The most distinctive residue of this site is the target's only tyrosine, which sits on a strand with an arginine before it and a glycine after it. The target is an anti-anti-sigma regulatory factor from Actinocorallia, a member of a family that helps control which genes bacteria transcribe. The binder is a small designed protein of 81 residues.

Target sequence: MSEQSAPQQRPTGAPAFRATTLRYGSHRLLMLAGTLDASAVAGLEAALLPLLQEEVRTPLIVDLEDAVDIADVVHPTLMEAARLAAERNVTMTFGCSSERLLQALRAMGALRFMSLWESTPDAVEAALTR
Parent sequence at the start: MSEAEKRRKKLYEYAREYTLLEMEIFIEQNREKMSEKSIEELAEAVLKQLEEMKKVIEEAPDDEVILDPNFSAEAIYRALQ

Predicted complex (target, then binder):
């Protein structure tokens, strides 16, 4: 019955969360990829929040172009990041070209605290030409 | 191509585009002060920097890439003087 129906281990359409930081001269880029859900919260906190607490206050551009989903559960982490950025006077911009993800971010009220741009190049320009 | 390789390629393309843009802006802001020879020397030095960056990106850990924290076209130009 249910024991005999133990799920096969199949690839899902939900790739695992990954974060990659690039530090380069006058700025930092954080690339977030995969599924930003409950299982990603600890990794997101570990990757994002410390960057906003470093002595270096160069702009941080957060690239969401390779994120496939963003769940409501990450909203408190994003709000905390925005609060830290404002407190520490760190310019932080987000680039996301997925209309579905942009709608999801708008629905969770992210525009109130995120400098959200429709592409990473736009987010970079916004952060670096101010 | 693996996901790691795709990320590294994207990182290199980003760094290259940013580096060349920053160099172009520096040249435009300082053109009246720079000879054509100095511009050429700066461009050659920047291209060498890009080759080194490519190697650094290829060898970096999957979660962090650190490129020259003091990079700027101005710093390279001053070093050539």
């Amino acid at each position: 019955m249910s024991e005999q129906s133990a799920p096969q281990q199949r690839p899902t359409g939900a790739p695992a969360f990954r974060a990659t930081t690039l530090r380069y001269g006058s700025h930092r880029l954080l690339m977030l990829a995969g599924t930003l859900d409950a299982s990603a919260v600890a990794g997101l906190e570990a990757a994002l929040l410390p960057l906003l607490q470093e002595e270096v206050r160069t702009p941080l551009i957060v690239d969401l172009e390779d994120a496939v989903d963003i769940a409501d559960v990450v909203h408190p982490t994003l709000m905390e990041a925005a609060r830290l950025a404002a407190e520490r006077n760190v310019t932080m911009t987000f680039g996301c070209s997925s209309e579905r993800l942009l709608q999801a971010l708008r629905a969770m009220g992210a525009l109130r605290f995120m400098s959200l741009w429709e592409s990473t190049p736009d987010a970079v320009e916004a952060a670096l030409t101010r | 191509m693996s996901e790691a390789e795709k990320r590294r390629k994207k990182l290199y393309e980003y760094a290259r585009e940013y580096t060349l843009l920053e160099m172009e802006i520096f040249i435009e802001q300082n053109r009246e002060k720079m000879s054509e020879k100095s511009i050429e020397e700066l461009a050659e030095a920047v291209l060498k920097q890009l080759e080194e960056m490519k190697k650094v990106i290829e060898e970096a850990p999957d979660d962090e890439v650190i490129l020259d924290p003091n990079f700027s076209a101005e710093a390279i130009y001053r070093a050539l003087q």

That tyrosine is Y24. Around it lie the target's greasy L22, L29, M31, V124 and L128, the basic R18 and R23, and the acidic D63 and D66. The starting binder lays helix 1 across this surface and pairs a short strand, residues 64 to 67, with the target strand that carries Y24. Nothing described here has been made or tested in a laboratory: the structures are computed, and every effect on binding is a prediction.

Each mutant is compared with the parent sequence, meaning the best design so far. A swap is carried forward only if its mutant is predicted to bind better; otherwise the parent stays as it is.

## Y14H/F71R

Y14, in the binder's helix 1, packs on the target's L22, H27, L29 and V124 and hydrogen-bonds to H27. F71, in helix 3, packs on Y24. Would the Y14H/F71R mutant be a stronger or a weaker candidate for binding the target?

Prediction: Weaker, it seems. H14 reaches the target's L29 and M31 and hydrogen-bonds to D63, while R71 finds no steady contact. The likely cost is aromatic surface, but the two swaps cannot be told apart here.

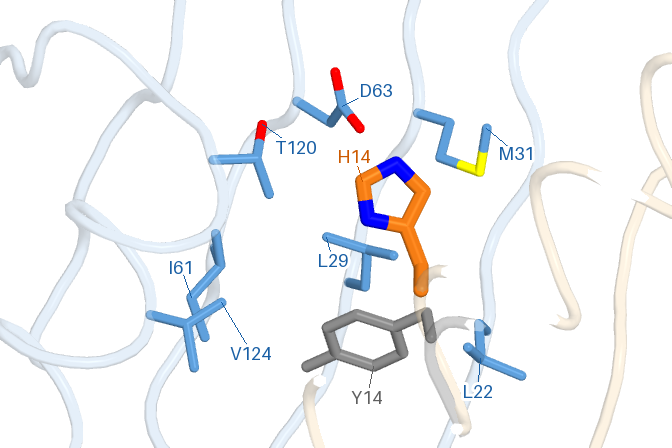
Close-up of Y14H, with the old side chain gray, the new one orange and the target's L22, L29, M31, I61, D63, T120 and V124 blue. The close-ups each come from a single predicted structure, whose polar contacts are dashed; a bond that most other predictions lack is treated as absent in the text.

## D62G/L67E

D62, in a binder loop, makes a hydrogen bond from its backbone to the target's T20. L67, on the binder's strand, packs on L22 and Y24 while its backbone pairs with R23. If D62G/L67E were the only difference from the parent sequence, would binding remain the same?

Prediction: No, it would decrease, and by a wide margin. G62 has no steady contact. E67 keeps the backbone pairing and lies against R23, but gives up L22 and Y24. A charged side chain probably suits that greasy pair poorly, though D62G may share the blame.

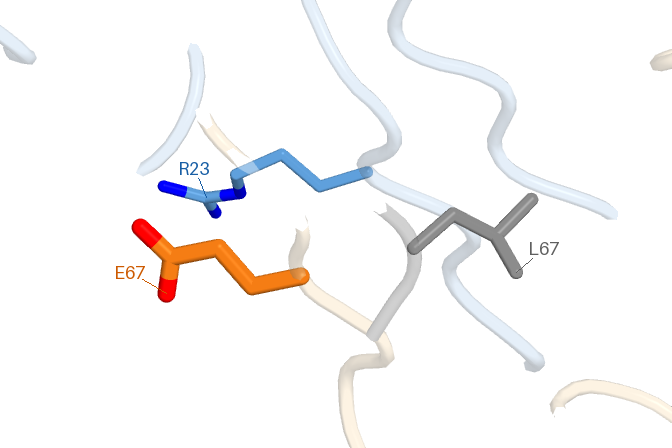
Close-up of L67E beside the target's R23, with the old binder laid onto the new pose.

## E64P

E64 opens the binder's strand and forms a salt bridge with the target's R23. I would appreciate it if you could let me know whether the E64P substitution tends to improve or spoil binding to the target.

Prediction: It tends to spoil it, severely. The model offers no pose reliable enough to read contacts from. A plausible reason is that proline has no charge with which to answer R23.

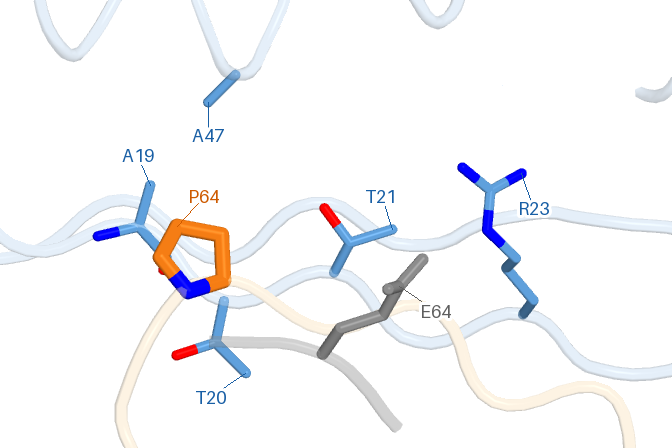
Close-up of E64P laid onto the earlier design's pose, with the target's A19, T20, T21, R23 and A47.

## T19P

T19 sits in the middle of the binder's helix 1 and hydrogen-bonds to the target's Y24. Is it true, as my colleague thinks, that the T19P mutant binds the target more poorly than the parent sequence?

Prediction: Yes, your colleague is right, and the computed drop is large. Again no trustworthy pose emerges. Proline tends to disrupt the middle of a helix, and it cannot replace threonine's hydroxyl, so either effect could contribute.

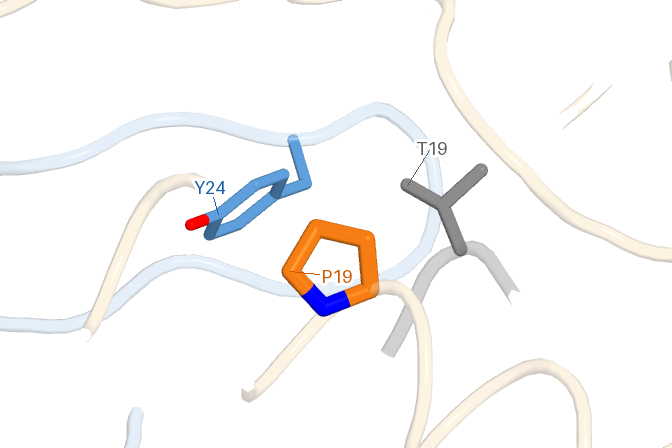
Close-up of T19P and the target's Y24.

## E22L/Q49D

E22, in helix 1, and Q49, in helix 2, both lack steady contact with the target. Is binding lost with E22L/Q49D?

Prediction: No, it's gained, and by a wide margin. Both swaps are carried forward into a new parent sequence. The binder's new L22 packs on the target's Y24 and L128, while D49 still touches nothing steadily. Y14 moves off the target's L22 and H27, packing on M31 and hydrogen-bonding to D63. A greasy side chain probably suits Y24 and L128 better than a charged one, but the share owed to Q49D is unknown.

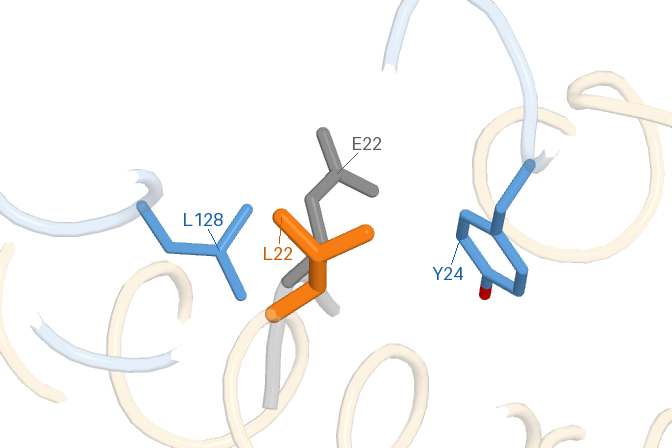
Close-up of E22L, with the target's Y24 and L128.

## D68L

D68, in the loop just after the binder's strand, has no steady contact in the parent sequence. Would the D68L mutant be a stronger or a weaker candidate for binding the target?

Prediction: Weaker, it seems, and far so. L68 does pack on the target's Y24, yet the whole pose shifts, and R7 and K10 both lose M31. The new greasy contact apparently fails to pay for that shift; the contacts do not show why the binder moves.

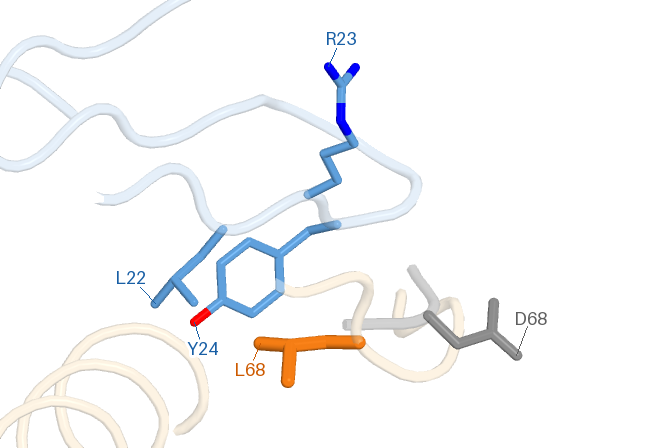
Close-up of D68L near the target's L22, R23 and Y24, with the old binder laid onto the new pose.

## L22I

The binder's L22, in helix 1, packs on the target's Y24 and L128. If L22I were the only difference from the parent sequence, would binding remain the same?

Prediction: Yes, it would remain about the same. I22 keeps both contacts, which fits two greasy side chains of equal size. The parent sequence keeps its leucine.

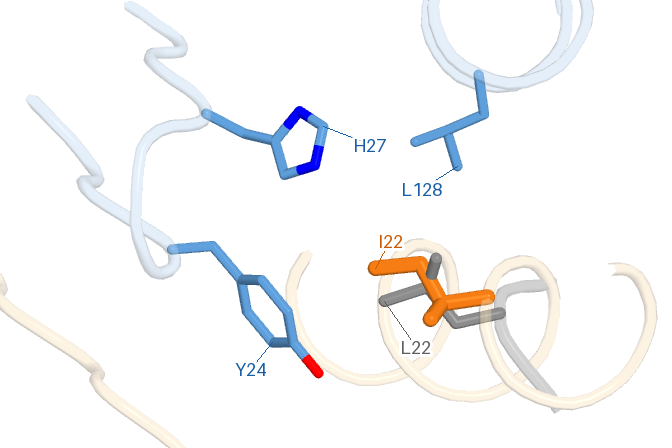
Close-up of L22I, with the target's Y24, H27 and L128.

## I25N/Q29E

I25, further along helix 1, packs on the target's L128; Q29, one turn later, has no steady contact. I would appreciate it if you could let me know whether the I25N/Q29E substitution tends to improve or spoil binding.

Prediction: It tends to spoil it, by a large amount. Neither N25 nor E29 holds a steady contact, and Y14 loses the target's M31. Polar asparagine is probably a poor stand-in for isoleucine beside L128, though this pair alone cannot clear Q29E.

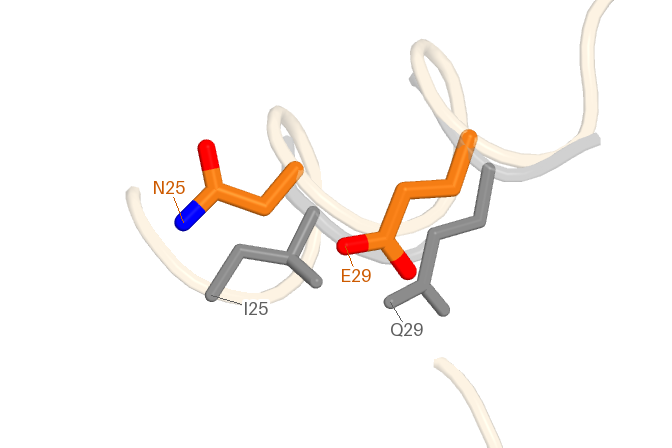
Close-up of I25N and Q29E, with the old binder laid onto the new pose and no target residue close enough to be drawn.

## M23L/I25N

M23, in helix 1, has no steady contact, while I25 packs on the target's L128. Is it true, as my colleague thinks, that the M23L/I25N mutant binds the target more poorly than the parent sequence?

Prediction: Yes, your colleague is right; the expected loss is large. Neither new side chain touches the target steadily. Y14 returns to the target's L22 and H27, but R7 and L11 both lose T20. Losing a greasy partner for L128 is again a likely cause, with M23L's part unresolved.

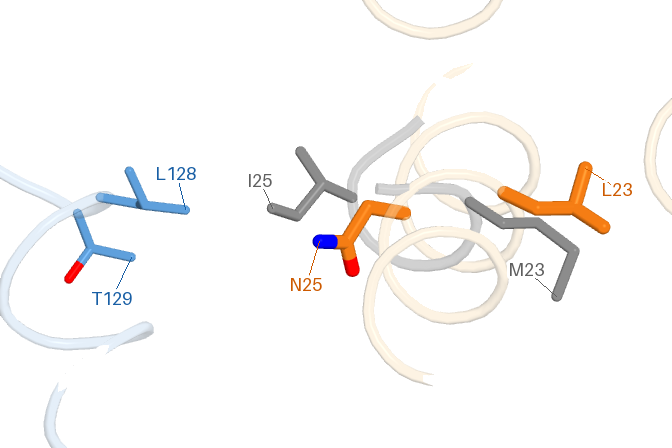
Close-up of I25N and M23L, with the target's L128 and T129.

## Y18G/L22M

Y18, in helix 1, packs on the target's Y24, H27, V124 and L128. The binder's L22 packs on Y24 and L128. Is binding lost with Y18G/L22M?

Prediction: Yes, binding declines sharply. G18 makes no steady contact, and M22 packs on the target's S26 and L128 instead of Y24. Glycine has no side chain to cover the surface the tyrosine held, which probably matters, but L22M comes along with it.

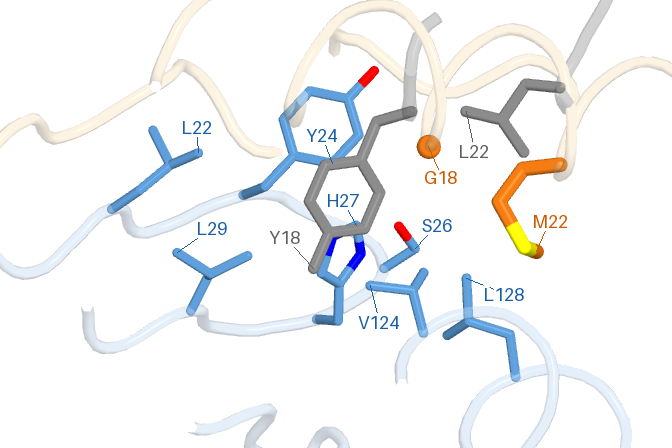
Close-up of Y18G and L22M, with the target's L22, Y24, S26, H27, L29, V124 and L128.

## K10P/Y14H

K10, early in helix 1, packs on the target's M31 and forms a salt bridge with D66. Y14 packs on L29, M31, D63 and T120 and hydrogen-bonds to D63. Would the K10P/Y14H mutant be a stronger or a weaker candidate for binding the target?

Prediction: Weaker, it seems, by a wide margin. P10 touches nothing steadily. H14 keeps M31 and hydrogen-bonds to both D63 and D66, which evidently does not make up the difference. Losing the positive charge opposite D66 is a likely factor, though the swaps are not separated.

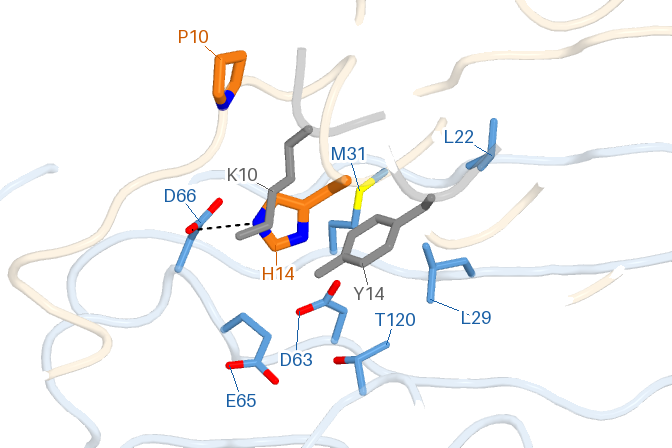
Close-up of Y14H and K10P, with the target's L22, L29, M31, D63, E65, D66 and T120.

## Y14M/I66L

Y14 still packs on the target's L29, M31, D63 and T120 and hydrogen-bonds to D63. I66, on the binder's strand, only grazes R23. If Y14M/I66L were the only difference from the parent sequence, would binding remain the same?

Prediction: No, it would decrease greatly. No dependable pose is available to show the new contacts. Methionine is greasy but lacks the ring and the hydroxyl of tyrosine, a plausible reason, with I66L's effect left open.

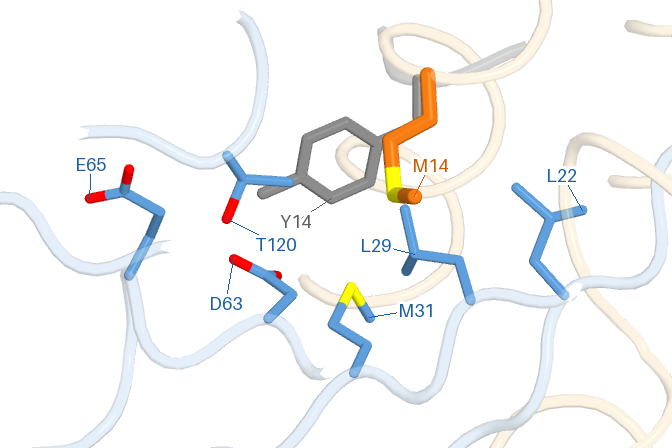
Close-up of Y14M laid onto the earlier design's pose, with the target's L22, L29, M31, D63, E65 and T120.

## I25V/L67T

I25 packs on the target's L128. L67 packs on L22 and Y24, and its backbone pairs with R23 and G25. I would appreciate it if you could let me know whether the I25V/L67T substitution tends to improve or spoil binding.

Prediction: It tends to spoil it, and badly. The pose is too uncertain to interpret. Both new side chains are smaller, and threonine is also more polar, so weaker greasy packing is a reasonable guess; which swap matters more is unknown.

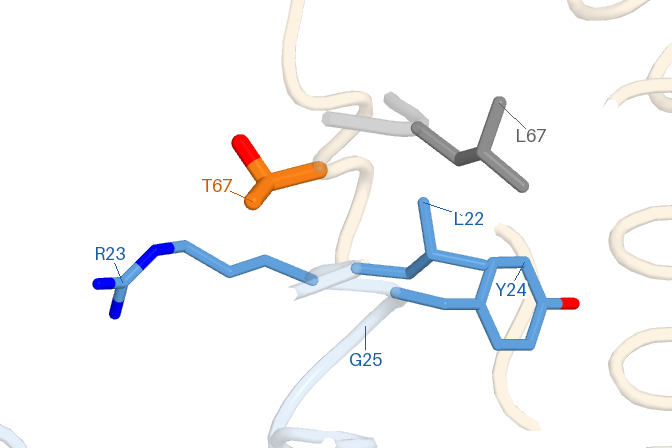
Close-up of L67T, with the target's L22, R23, Y24 and G25.

## Y18D

Y18 packs on the target's Y24, H27, V124 and L128. Is it true, as my colleague thinks, that the Y18D mutant binds the target more poorly than the parent sequence?

Prediction: Yes, your colleague is right, and the modelled loss is large. No pose is firm enough to describe. With only one swap, the drop belongs to this position: a small, charged side chain probably cannot serve where a large aromatic one covers greasy residues.

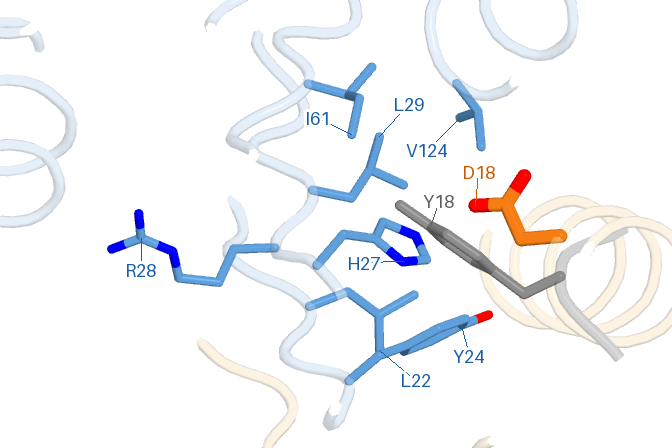
Close-up of Y18D, with the target's L22, Y24, H27, R28, L29, I61 and V124.

## Y18I/I66L

The same Y18 is exchanged again, now together with I66, which barely meets the target's R23. Is binding lost with Y18I/I66L?

Prediction: No, it's preserved, at about the same level. I18 still packs on the target's Y24 and L128, though not on H27 or V124, and L66 packs on R23. Isoleucine's greasy character probably suffices, unless I66L is making up for a small loss. Neither swap is carried forward.

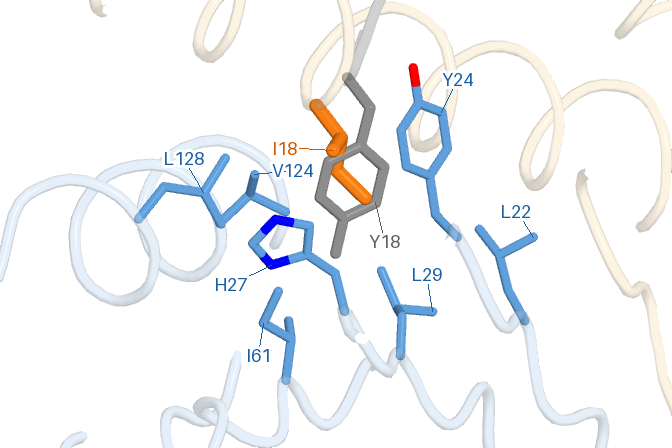
Close-up of Y18I, with the target's L22, Y24, H27, L29, I61, V124 and L128.

## K10Q/L21R

K10 packs on the target's M31 and forms a salt bridge with D66. L21, also in helix 1, packs on E125 and L128. Would the K10Q/L21R mutant be a stronger or a weaker candidate for binding the target?

Prediction: Weaker, it seems, and by a lot. The new contacts cannot be read with confidence. Glutamine has no charge to offer D66, and arginine puts a charge where a greasy side chain met L128; either could be responsible.

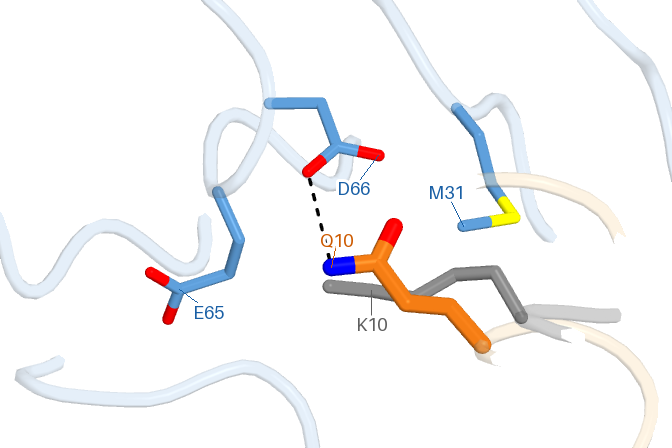
Close-up of K10Q, with the target's M31, E65 and D66.

## T19I

T19 hydrogen-bonds to the target's Y24 from the middle of helix 1. If T19I were the only difference from the parent sequence, would binding remain the same?

Prediction: No, it would increase, clearly though not dramatically. T19I is carried forward, giving a new parent sequence. I19 packs on Y24 in place of the hydrogen bond, Y14 now hydrogen-bonds to D66, and Y18's side chain bonds to the backbone of R28. R7 and K10 lose M31. The larger, greasier side chain probably suits the tyrosine ring better.

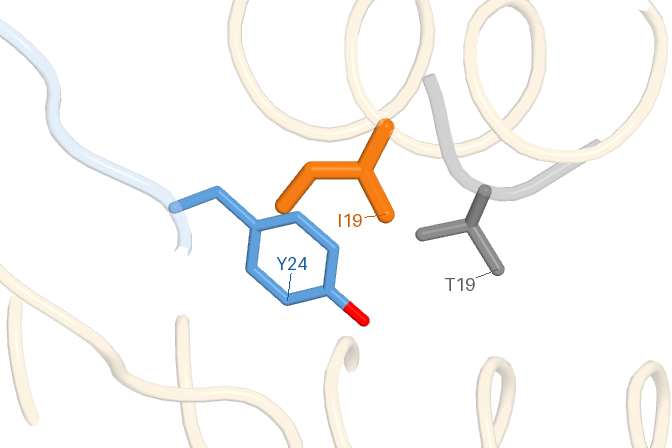
Close-up of T19I and the target's Y24.

## E17Q/I25N

E17, in helix 1, has no steady contact, and I25 packs on the target's E125 and L128. I would appreciate it if you could let me know whether the E17Q/I25N substitution tends to improve or spoil binding.

Prediction: It tends to spoil it, by a wide margin. Q17's side chain hydrogen-bonds to the backbone of P121, but N25 only brushes L128 and T129, and Y14 and Y18 lose their bonds to D66 and R28. Polar asparagine among greasy contacts is the likelier problem, though E17Q is not tested alone.

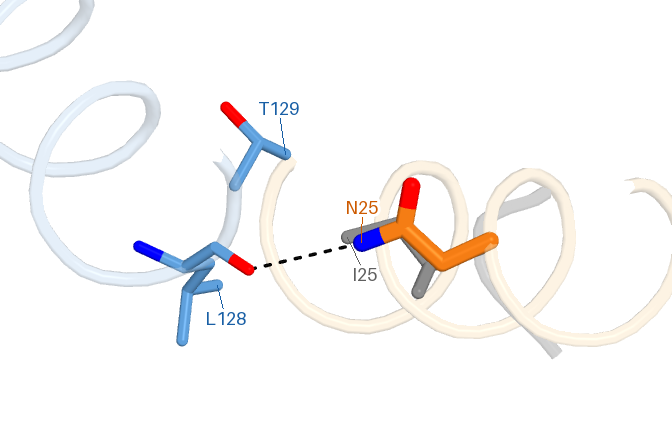
Close-up of I25N near the target's L128 and T129, with the old binder laid onto the new pose.

## I25N

Now I25, packed on the target's E125 and L128, is exchanged by itself. Is it true, as my colleague thinks, that the I25N mutant binds the target more poorly than the parent sequence?

Prediction: Yes, your colleague is right, and the computed loss is again large. This swap is enough to cause it without a companion. N25 still packs on L128 but loses E125, so the contacts explain only part of the result; asparagine's polarity beside a greasy leucine is the likely remainder.

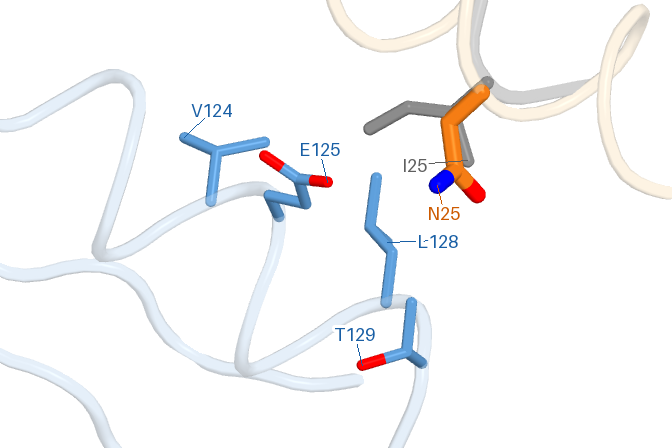
Close-up of I25N, with the target's V124, E125, L128 and T129.

## The overall best

Which design comes out ahead? The parent sequence carrying E22L, Q49D and T19I is the overall best, predicted to bind far better than the starting design.

Final sequence: MSEAEKRRKKLYEYAREYILLLMEIFIEQNREKMSEKSIEELAEAVLKDLEEMKKVIEEAPDDEVILDPNFSAEAIYRALQ

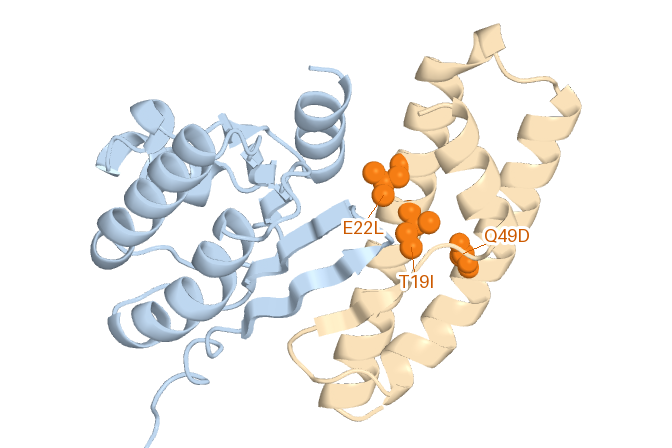
The whole final complex, with the target pale blue, the binder pale orange and the side chains that differ from the start shown as orange spheres.

## What this target wants from a binder

Which positions carry the interface? The predictions favor a greasy face on helix 1 against the target's Y24 and L128. Position 22 accepts leucine or isoleucine equally, and position 19 favors isoleucine over threonine, with proline a poor choice. Position 25 favors isoleucine: asparagine is costly even alone, while valine is tried only alongside L67T. Position 18 wants a sizeable greasy or aromatic side chain. Aspartate fails there, and isoleucine seems adequate, though it is tested only with I66L.

What about polar partners? Lysine at position 10 suits the acidic D66, and tyrosine at position 14 can both pack and hydrogen-bond near D63 and D66. Replacements at both positions do worse, but always in company, so these lessons are less certain. D49 hydrogen-bonds to Y24 in the final model, yet its own contribution is never isolated.

And the strand? Glutamate at position 64 answers R23, and proline there is best avoided. Leucine at position 67 appears to suit L22 and Y24 better than glutamate or threonine, again with other swaps present. At position 68, the predictions favor keeping aspartate: leucine reaches Y24 but comes with a shifted pose. An extra contact, even with the site's central tyrosine, is no guarantee of better predicted binding.